Substitutions in a minibinder against an odorant binding protein

Target, an odorant binding protein from Ditrysia: MTRQQLKNSGKLMKKSCMPKNDVTEDDVGQIEQGKFLENRNVMCYIACIYTMTQVVKNNKLSYDAVIKQVDVMFPAEMRDAVKAAATYCKDVAKKYKDLCEASYWTAKCMYDFDAVNFVFP

Starting minibinder: SREEAREIAREIYREATEAIDAGDHEGVFAVFEEKVGRARELKGDSDDPLLQAFLDFVEALKFLSRNMPLDTFAELLAAVIADDLSEFLNN

All structures and binding effects described here are computed predictions, not experimental measurements.

1. What does N67I, in the binder's helix 3, do to the starting design? Result: It is predicted to boost binding. Asn67 makes a backbone hydrogen bond to target Gln54, whereas Ile67 packs against target Val72 and Met73. Covering these nonpolar side chains probably outweighs the lost bond and a lost contact between binder Leu76 and target Ser16. This variant becomes the baseline, the best design so far, on which further substitutions are made.

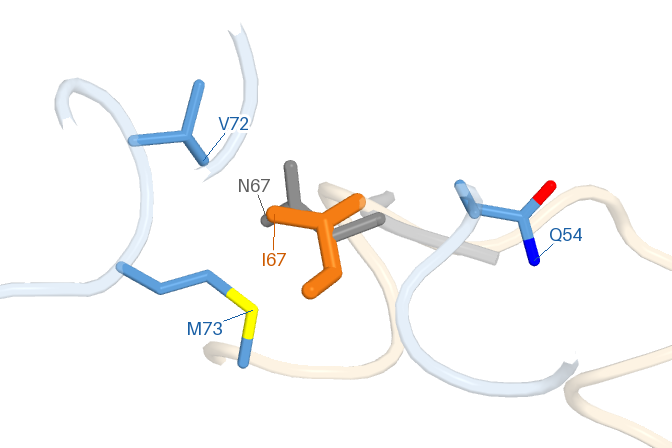
N67I beside target Gln54, Val72 and Met73, with the old side chain gray, the new one orange and target residues blue. Dashes in these pictures mark polar contacts in a single prediction; only those that persist from model to model count as bonds in the text.

2. How does A79S, in helix 4, compare with the baseline? Result: Predicted binding is essentially unchanged. Serine rests against target Ser16 just as alanine does, and its added hydroxyl finds no steady hydrogen bond there. The baseline keeps Ala79.

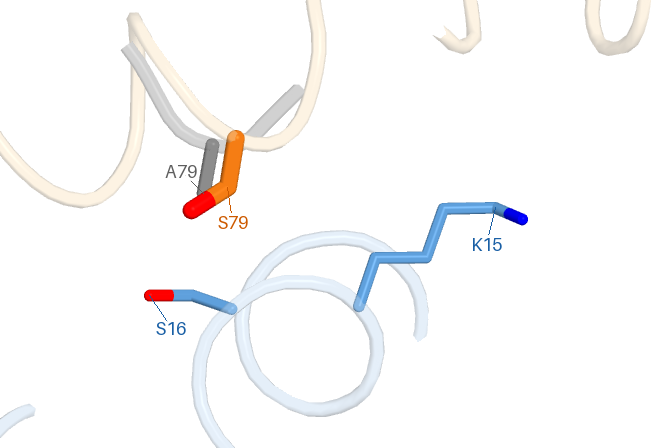
A79S with target Lys15 and Ser16.

3. What follows from A60H + L76R + A79N + V80R, spread over helices 3 and 4? Result: The set is predicted to diminish binding sharply. No reliable bound arrangement emerges. In the baseline, binder Ala60, Leu76 and Val80 all touch target Leu12, and Ala79 meets target Ser16. Bulky polar and charged groups probably suit this nonpolar cluster poorly, though no single substitution can be blamed.

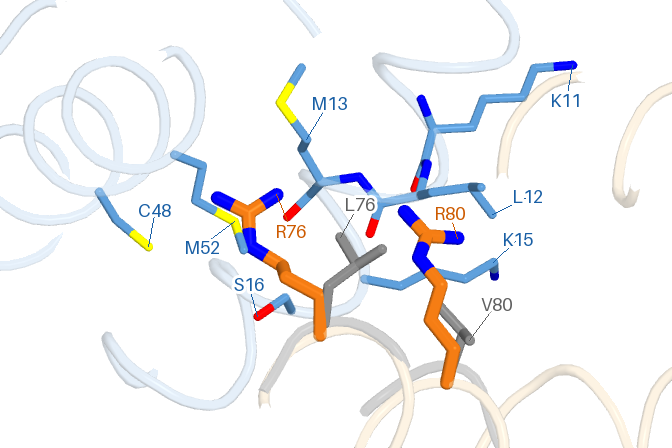
L76R and V80R, laid onto the baseline's pose, near target Leu12, Met13, Lys15 and Met52.

4. What is the effect of F63R + I67T + A79L, also in helices 3 and 4? Result: Together they are predicted to diminish binding greatly. The model cannot place this variant with confidence. Baseline Phe63 lies against target Met1, Ser9 and Met73, and Ile67 against target Val72 and Met73, so making both polar may undo that packing. The larger leucine at 79 could also contribute.

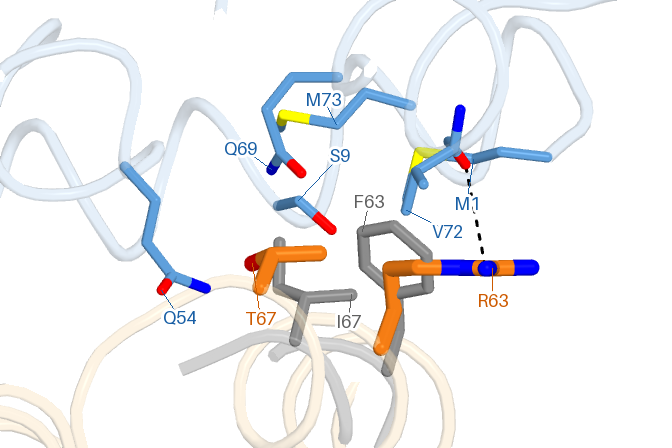
F63R and I67T near target Met1, Ser9, Val72 and Met73.

5. What does I67T do alone? Result: It is predicted to diminish binding. Threonine only grazes target Gln54 and Val72, losing isoleucine's packing on Val72 and Met73. Both side chains branch at the beta carbon, so size and nonpolar character appear to matter more than branching. The loss is smaller than in trial 4, implicating the other substitutions there as well. Ile67 stays.

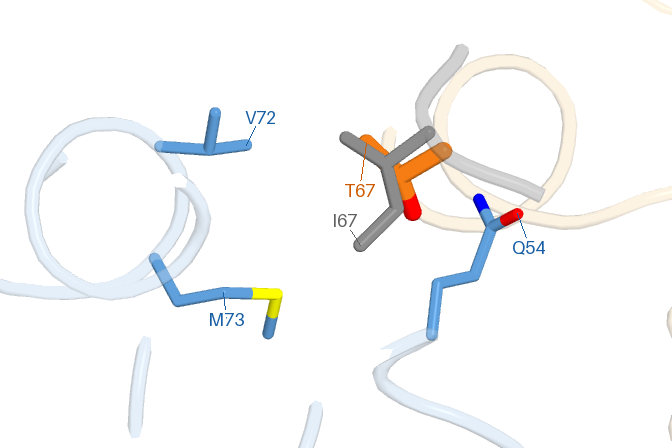
I67T with target Gln54, Val72 and Met73.

6. How does the charge reversal E75K, in helix 4, fare? Result: This substitution is predicted to diminish binding. Glu75 forms a salt bridge with target Lys20, while Lys75 has no lasting contact with the target. Losing the attraction, and bringing like charges near each other, plausibly explains the drop. Glu75 is retained.

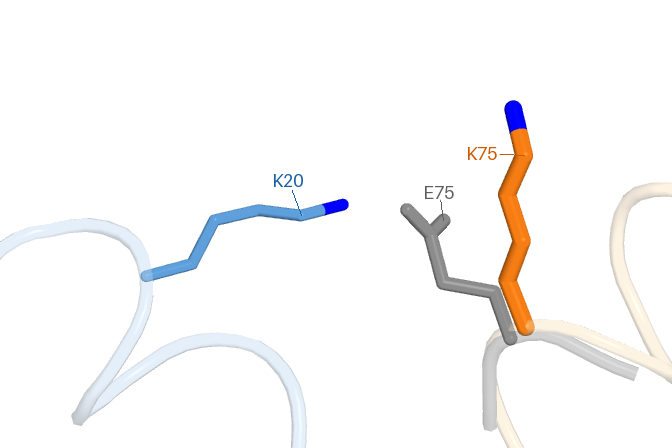
E75K with target Lys20.

7. What happens with E59D, which shortens an acidic side chain in helix 3? Result: Predicted binding stays about level. Glu59 has no consistent partner on the target, whereas Asp59 hydrogen-bonds to target Gln5. Binder Leu64 also gains a contact with target Met13 as binder Leu76 loses one. A new hydrogen bond need not bring a net benefit, and the baseline stands.

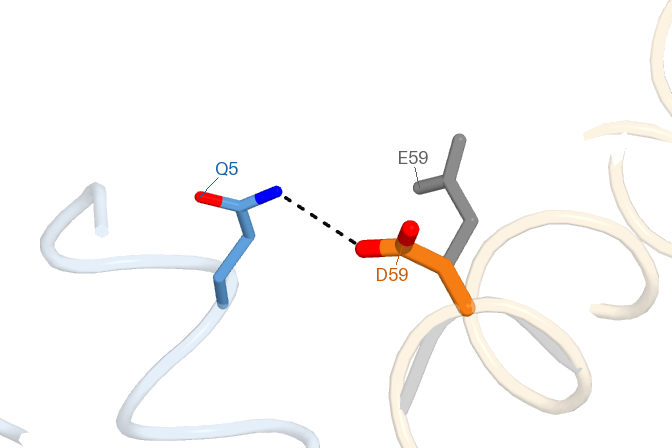
E59D with target Gln5.

8. What comes of E59L in helix 3 combined with helix 4 changes, as E59L + A79F + V80A? Result: The combination is predicted to diminish binding. Position 59 still makes no regular target contact. Phe79 keeps the contact with target Ser16 and reaches target Pro19, but Ala80 merely brushes target Leu12 and Lys15, where valine packs on Leu12. Thinner coverage of Leu12 is a possible cause, though it is not isolated.

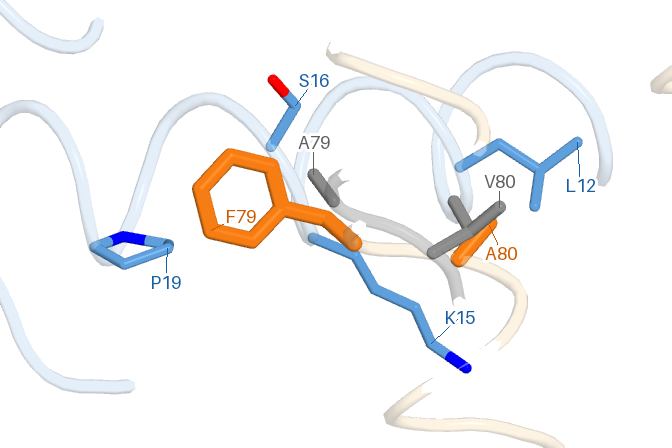
A79F and V80A with target Leu12, Lys15, Ser16 and Pro19.

9. How does the binder respond to A60P + L76E + D84M, in helix 3, helix 4 and the following loop? Result: These are predicted to diminish binding severely. No dependable complex is modelled, and each substitution is suspect. Proline may distort the helix where Ala60 meets target Asn8 and Leu12. Glutamate puts a charge where Leu76 touches target Leu12, Met13 and Met52. Methionine cannot reproduce Asp84's salt bridge to target Lys15.

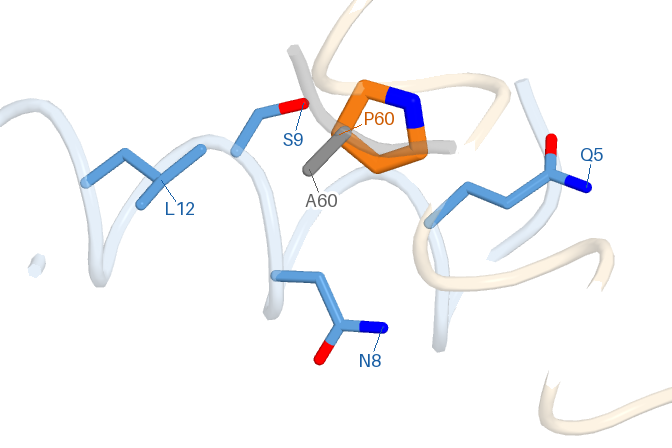
A60P near target Gln5, Asn8, Ser9 and Leu12.

10. What about L64A + E75D + L76M, in helices 3 and 4? Result: This trio is predicted to diminish binding steeply. The variant's placement is too uncertain to read contacts from. Alanine removes most of the side chain that Leu64 sets against target Ser9 and Leu12. The other swaps are chemically milder, but could disturb the salt bridge to target Lys20 and the fit around target Met52.

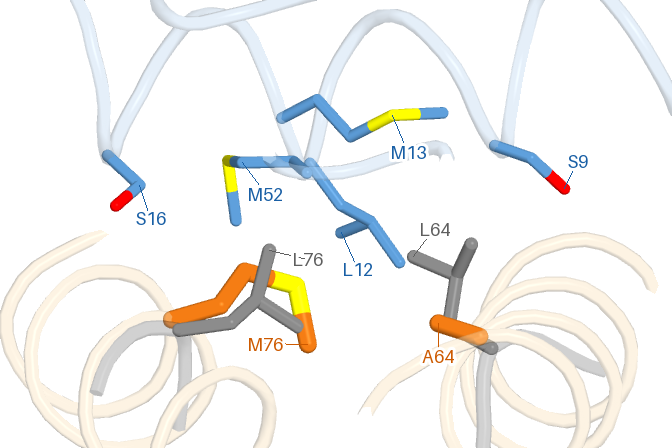
L76M and L64A near target Ser9, Leu12, Met13 and Met52.

11. What does P69A do in the loop between helices 3 and 4? Result: It leaves predicted binding much the same. Pro69 packs on target Gln54, which alanine hardly reaches, while binder Leu64 picks up target Met13. The proline contact therefore seems dispensable, although the baseline keeps it.

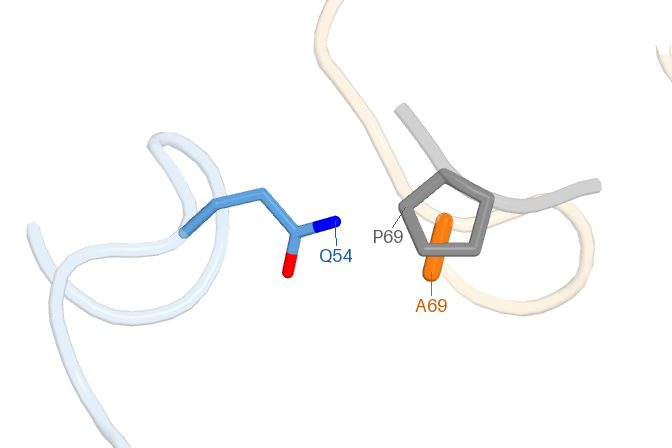
P69A with target Gln54.

12. How does F63N + T72S + V80L, in helices 3 and 4, compare? Result: The group is predicted to diminish binding. Asn63 keeps target Met1 but gives up phenylalanine's contacts with Ser9 and Met73, and Ser72 loses threonine's contact with target Met52. Leu80 holds target Leu12 and adds Lys15. Elsewhere, binder Ala60 gains packing and a backbone hydrogen bond with target Ser9, and binder Leu64 gains target Met13. However, binder Met68 and Leu76 both leave Met13, and Leu76 also leaves Leu12. The lost nonpolar packing may outweigh the gains.

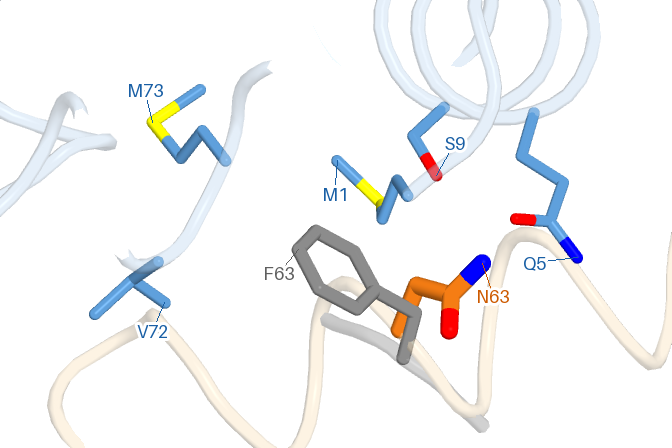
F63N with target Met1, Ser9, Val72 and Met73.

13. What is the outcome of F57M + L64Y + A79G, in the same two helices? Result: It is predicted to diminish binding. Tyr64 keeps leucine's contacts with target Ser9 and Leu12, adds Met13, and hydrogen-bonds to Ser9, including its backbone. Yet Met57 has only a faint hold on target Leu12, where phenylalanine packs, and Gly79 loses target Ser16. Binder Ala60 shifts from target Asn8 to Ser9, while binder Ile67 and Met68 lose target Met73 and Met13, respectively. The larger ring may displace its neighbors, or glycine may loosen helix 4.

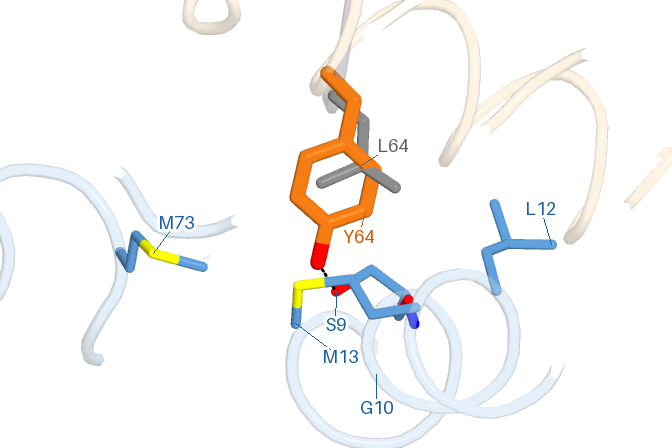
L64Y with target Ser9, Leu12, Met13 and Met73.

14. What happens with A60G + L64E + P69E + D84K, in helix 3 and two loops? Result: The four are predicted to diminish binding drastically. No trustworthy pose is found. Glycine removes Ala60's methyl group from target Asn8 and Leu12, Glu64 brings charge toward Leu12, and Lys84 replaces an acid paired with target Lys15. Any of these could hurt, as could exchanging Pro69 for glutamate beside target Gln54.

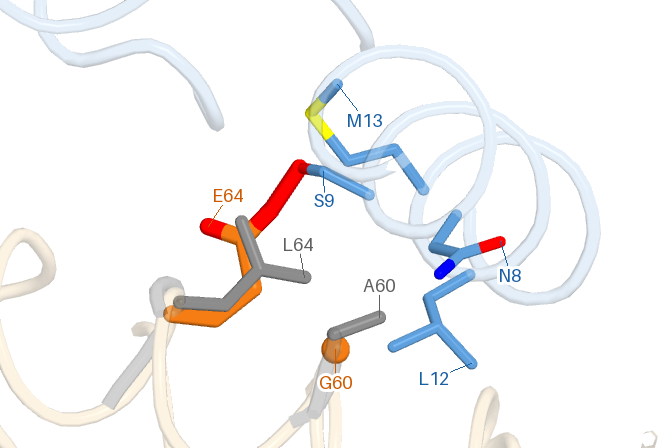
L64E and A60G near target Asn8, Ser9, Leu12 and Met13.

15. How does E59R + L61Q + L64V, all within helix 3, fare? Result: It is predicted to diminish binding by a wide margin. The binder has no convincing position on the target. Baseline Glu59 makes no steady contact, but Leu61 and Leu64 both pack on target Leu12. Making one polar and the other shorter probably erodes that packing.

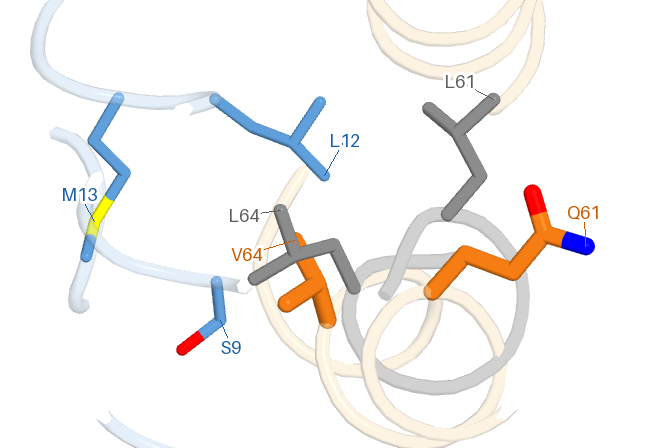
L64V and L61Q near target Ser9, Leu12 and Met13.

16. What does F57Q + M68F + L85V do, in helix 3, the next loop and helix 5? Result: This combination is predicted to boost binding. Gln57 preserves phenylalanine's contact with target Leu12 and adds a hydrogen bond to target Lys15. Phe68 packs on target Met52, without methionine's contact to Met13, and position 85 has no steady target contact either way. Binder Ile67 gains a backbone hydrogen bond to target Gln54, while binder Phe63 and Leu76 lose target Met73 and Met13, respectively. The new bonds or the rigid ring may help, but credit cannot be assigned. All three enter the baseline.

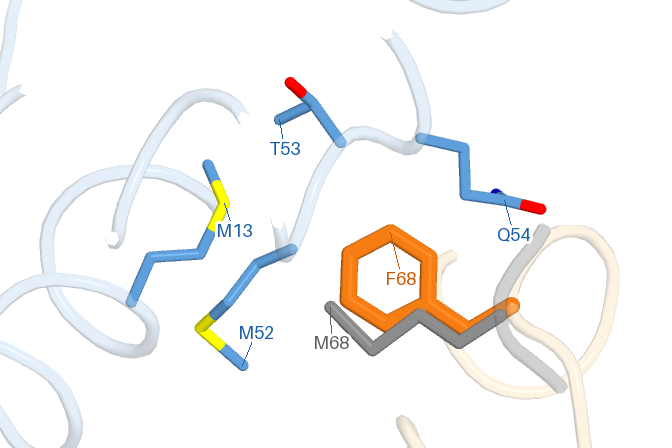
M68F with target Met13, Met52, Thr53 and Gln54.

17. What follows from S1G + T72V + A79D + E87D, at the binder's N-terminus and in helices 4 and 5? Result: The set is predicted to boost binding. Asp79 keeps alanine's packing on target Ser16, adds a hydrogen bond to it, and forms a salt bridge with target Lys20. Position 1 remains without steady contact. Binder Val72 only skims target Met52, on which threonine packs, and Asp87 grazes target Lys15, where glutamate has no regular contact. Asp79 is the likeliest contributor, though it is not tested alone. All four are kept.

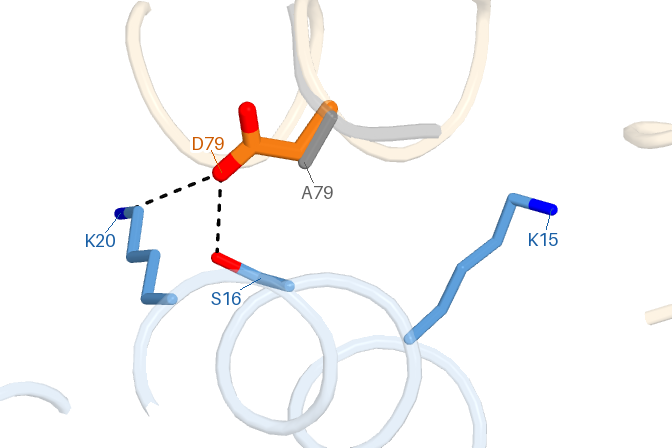
A79D with target Lys15, Ser16 and Lys20.

The best design overall carries S1G + F57Q + N67I + M68F + T72V + A79D + L85V + E87D. It is predicted to bind far better than the start, with a confidently modelled interface.

Final minibinder: GREEAREIAREIYREATEAIDAGDHEGVFAVFEEKVGRARELKGDSDDPLLQAFLDQVEALKFLSRIFPLDVFAELLADVIADDVSDFLNN

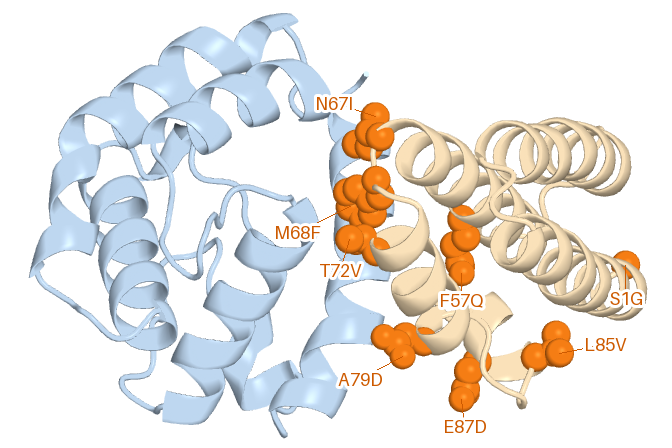
The whole final complex, with the target pale blue, the binder pale orange and side chains that differ from the start as orange spheres.

The predictions favor a largely nonpolar center around target Leu12, supplied by binder Ala60, Leu61, Leu76 and Val80 and joined by Gln57. Nearby, binder Leu64 meets target Ser9, Phe63 meets target Met1, and Phe68 and Leu76 cover target Met52. Position 67 favors a sizeable nonpolar side chain against target Val72 and Met73, where isoleucine outperforms both asparagine and threonine.

Toward target Lys20, the predictions favor acids: binder Glu75 and Asp79 both form salt bridges with it, and Asp79 also hydrogen-bonds to target Ser16. Contacts with target Lys15 seem more changeable, since the earlier bonds from binder Gln57, Asp83 and Asp84 are absent from the final model, where binder Asn91 packs against it. Positions 59 and 69 tolerate aspartate and alanine, respectively.

The clearest things to avoid are a small polar residue at binder position 67 and a positive charge at 75. Every variant that replaces Ala60, Leu61, Phe63, Leu64, Leu76 or Val80 also has weaker predicted binding. Those substitutions all come in combinations, so the predictions favor preserving this cluster without showing how much each member contributes.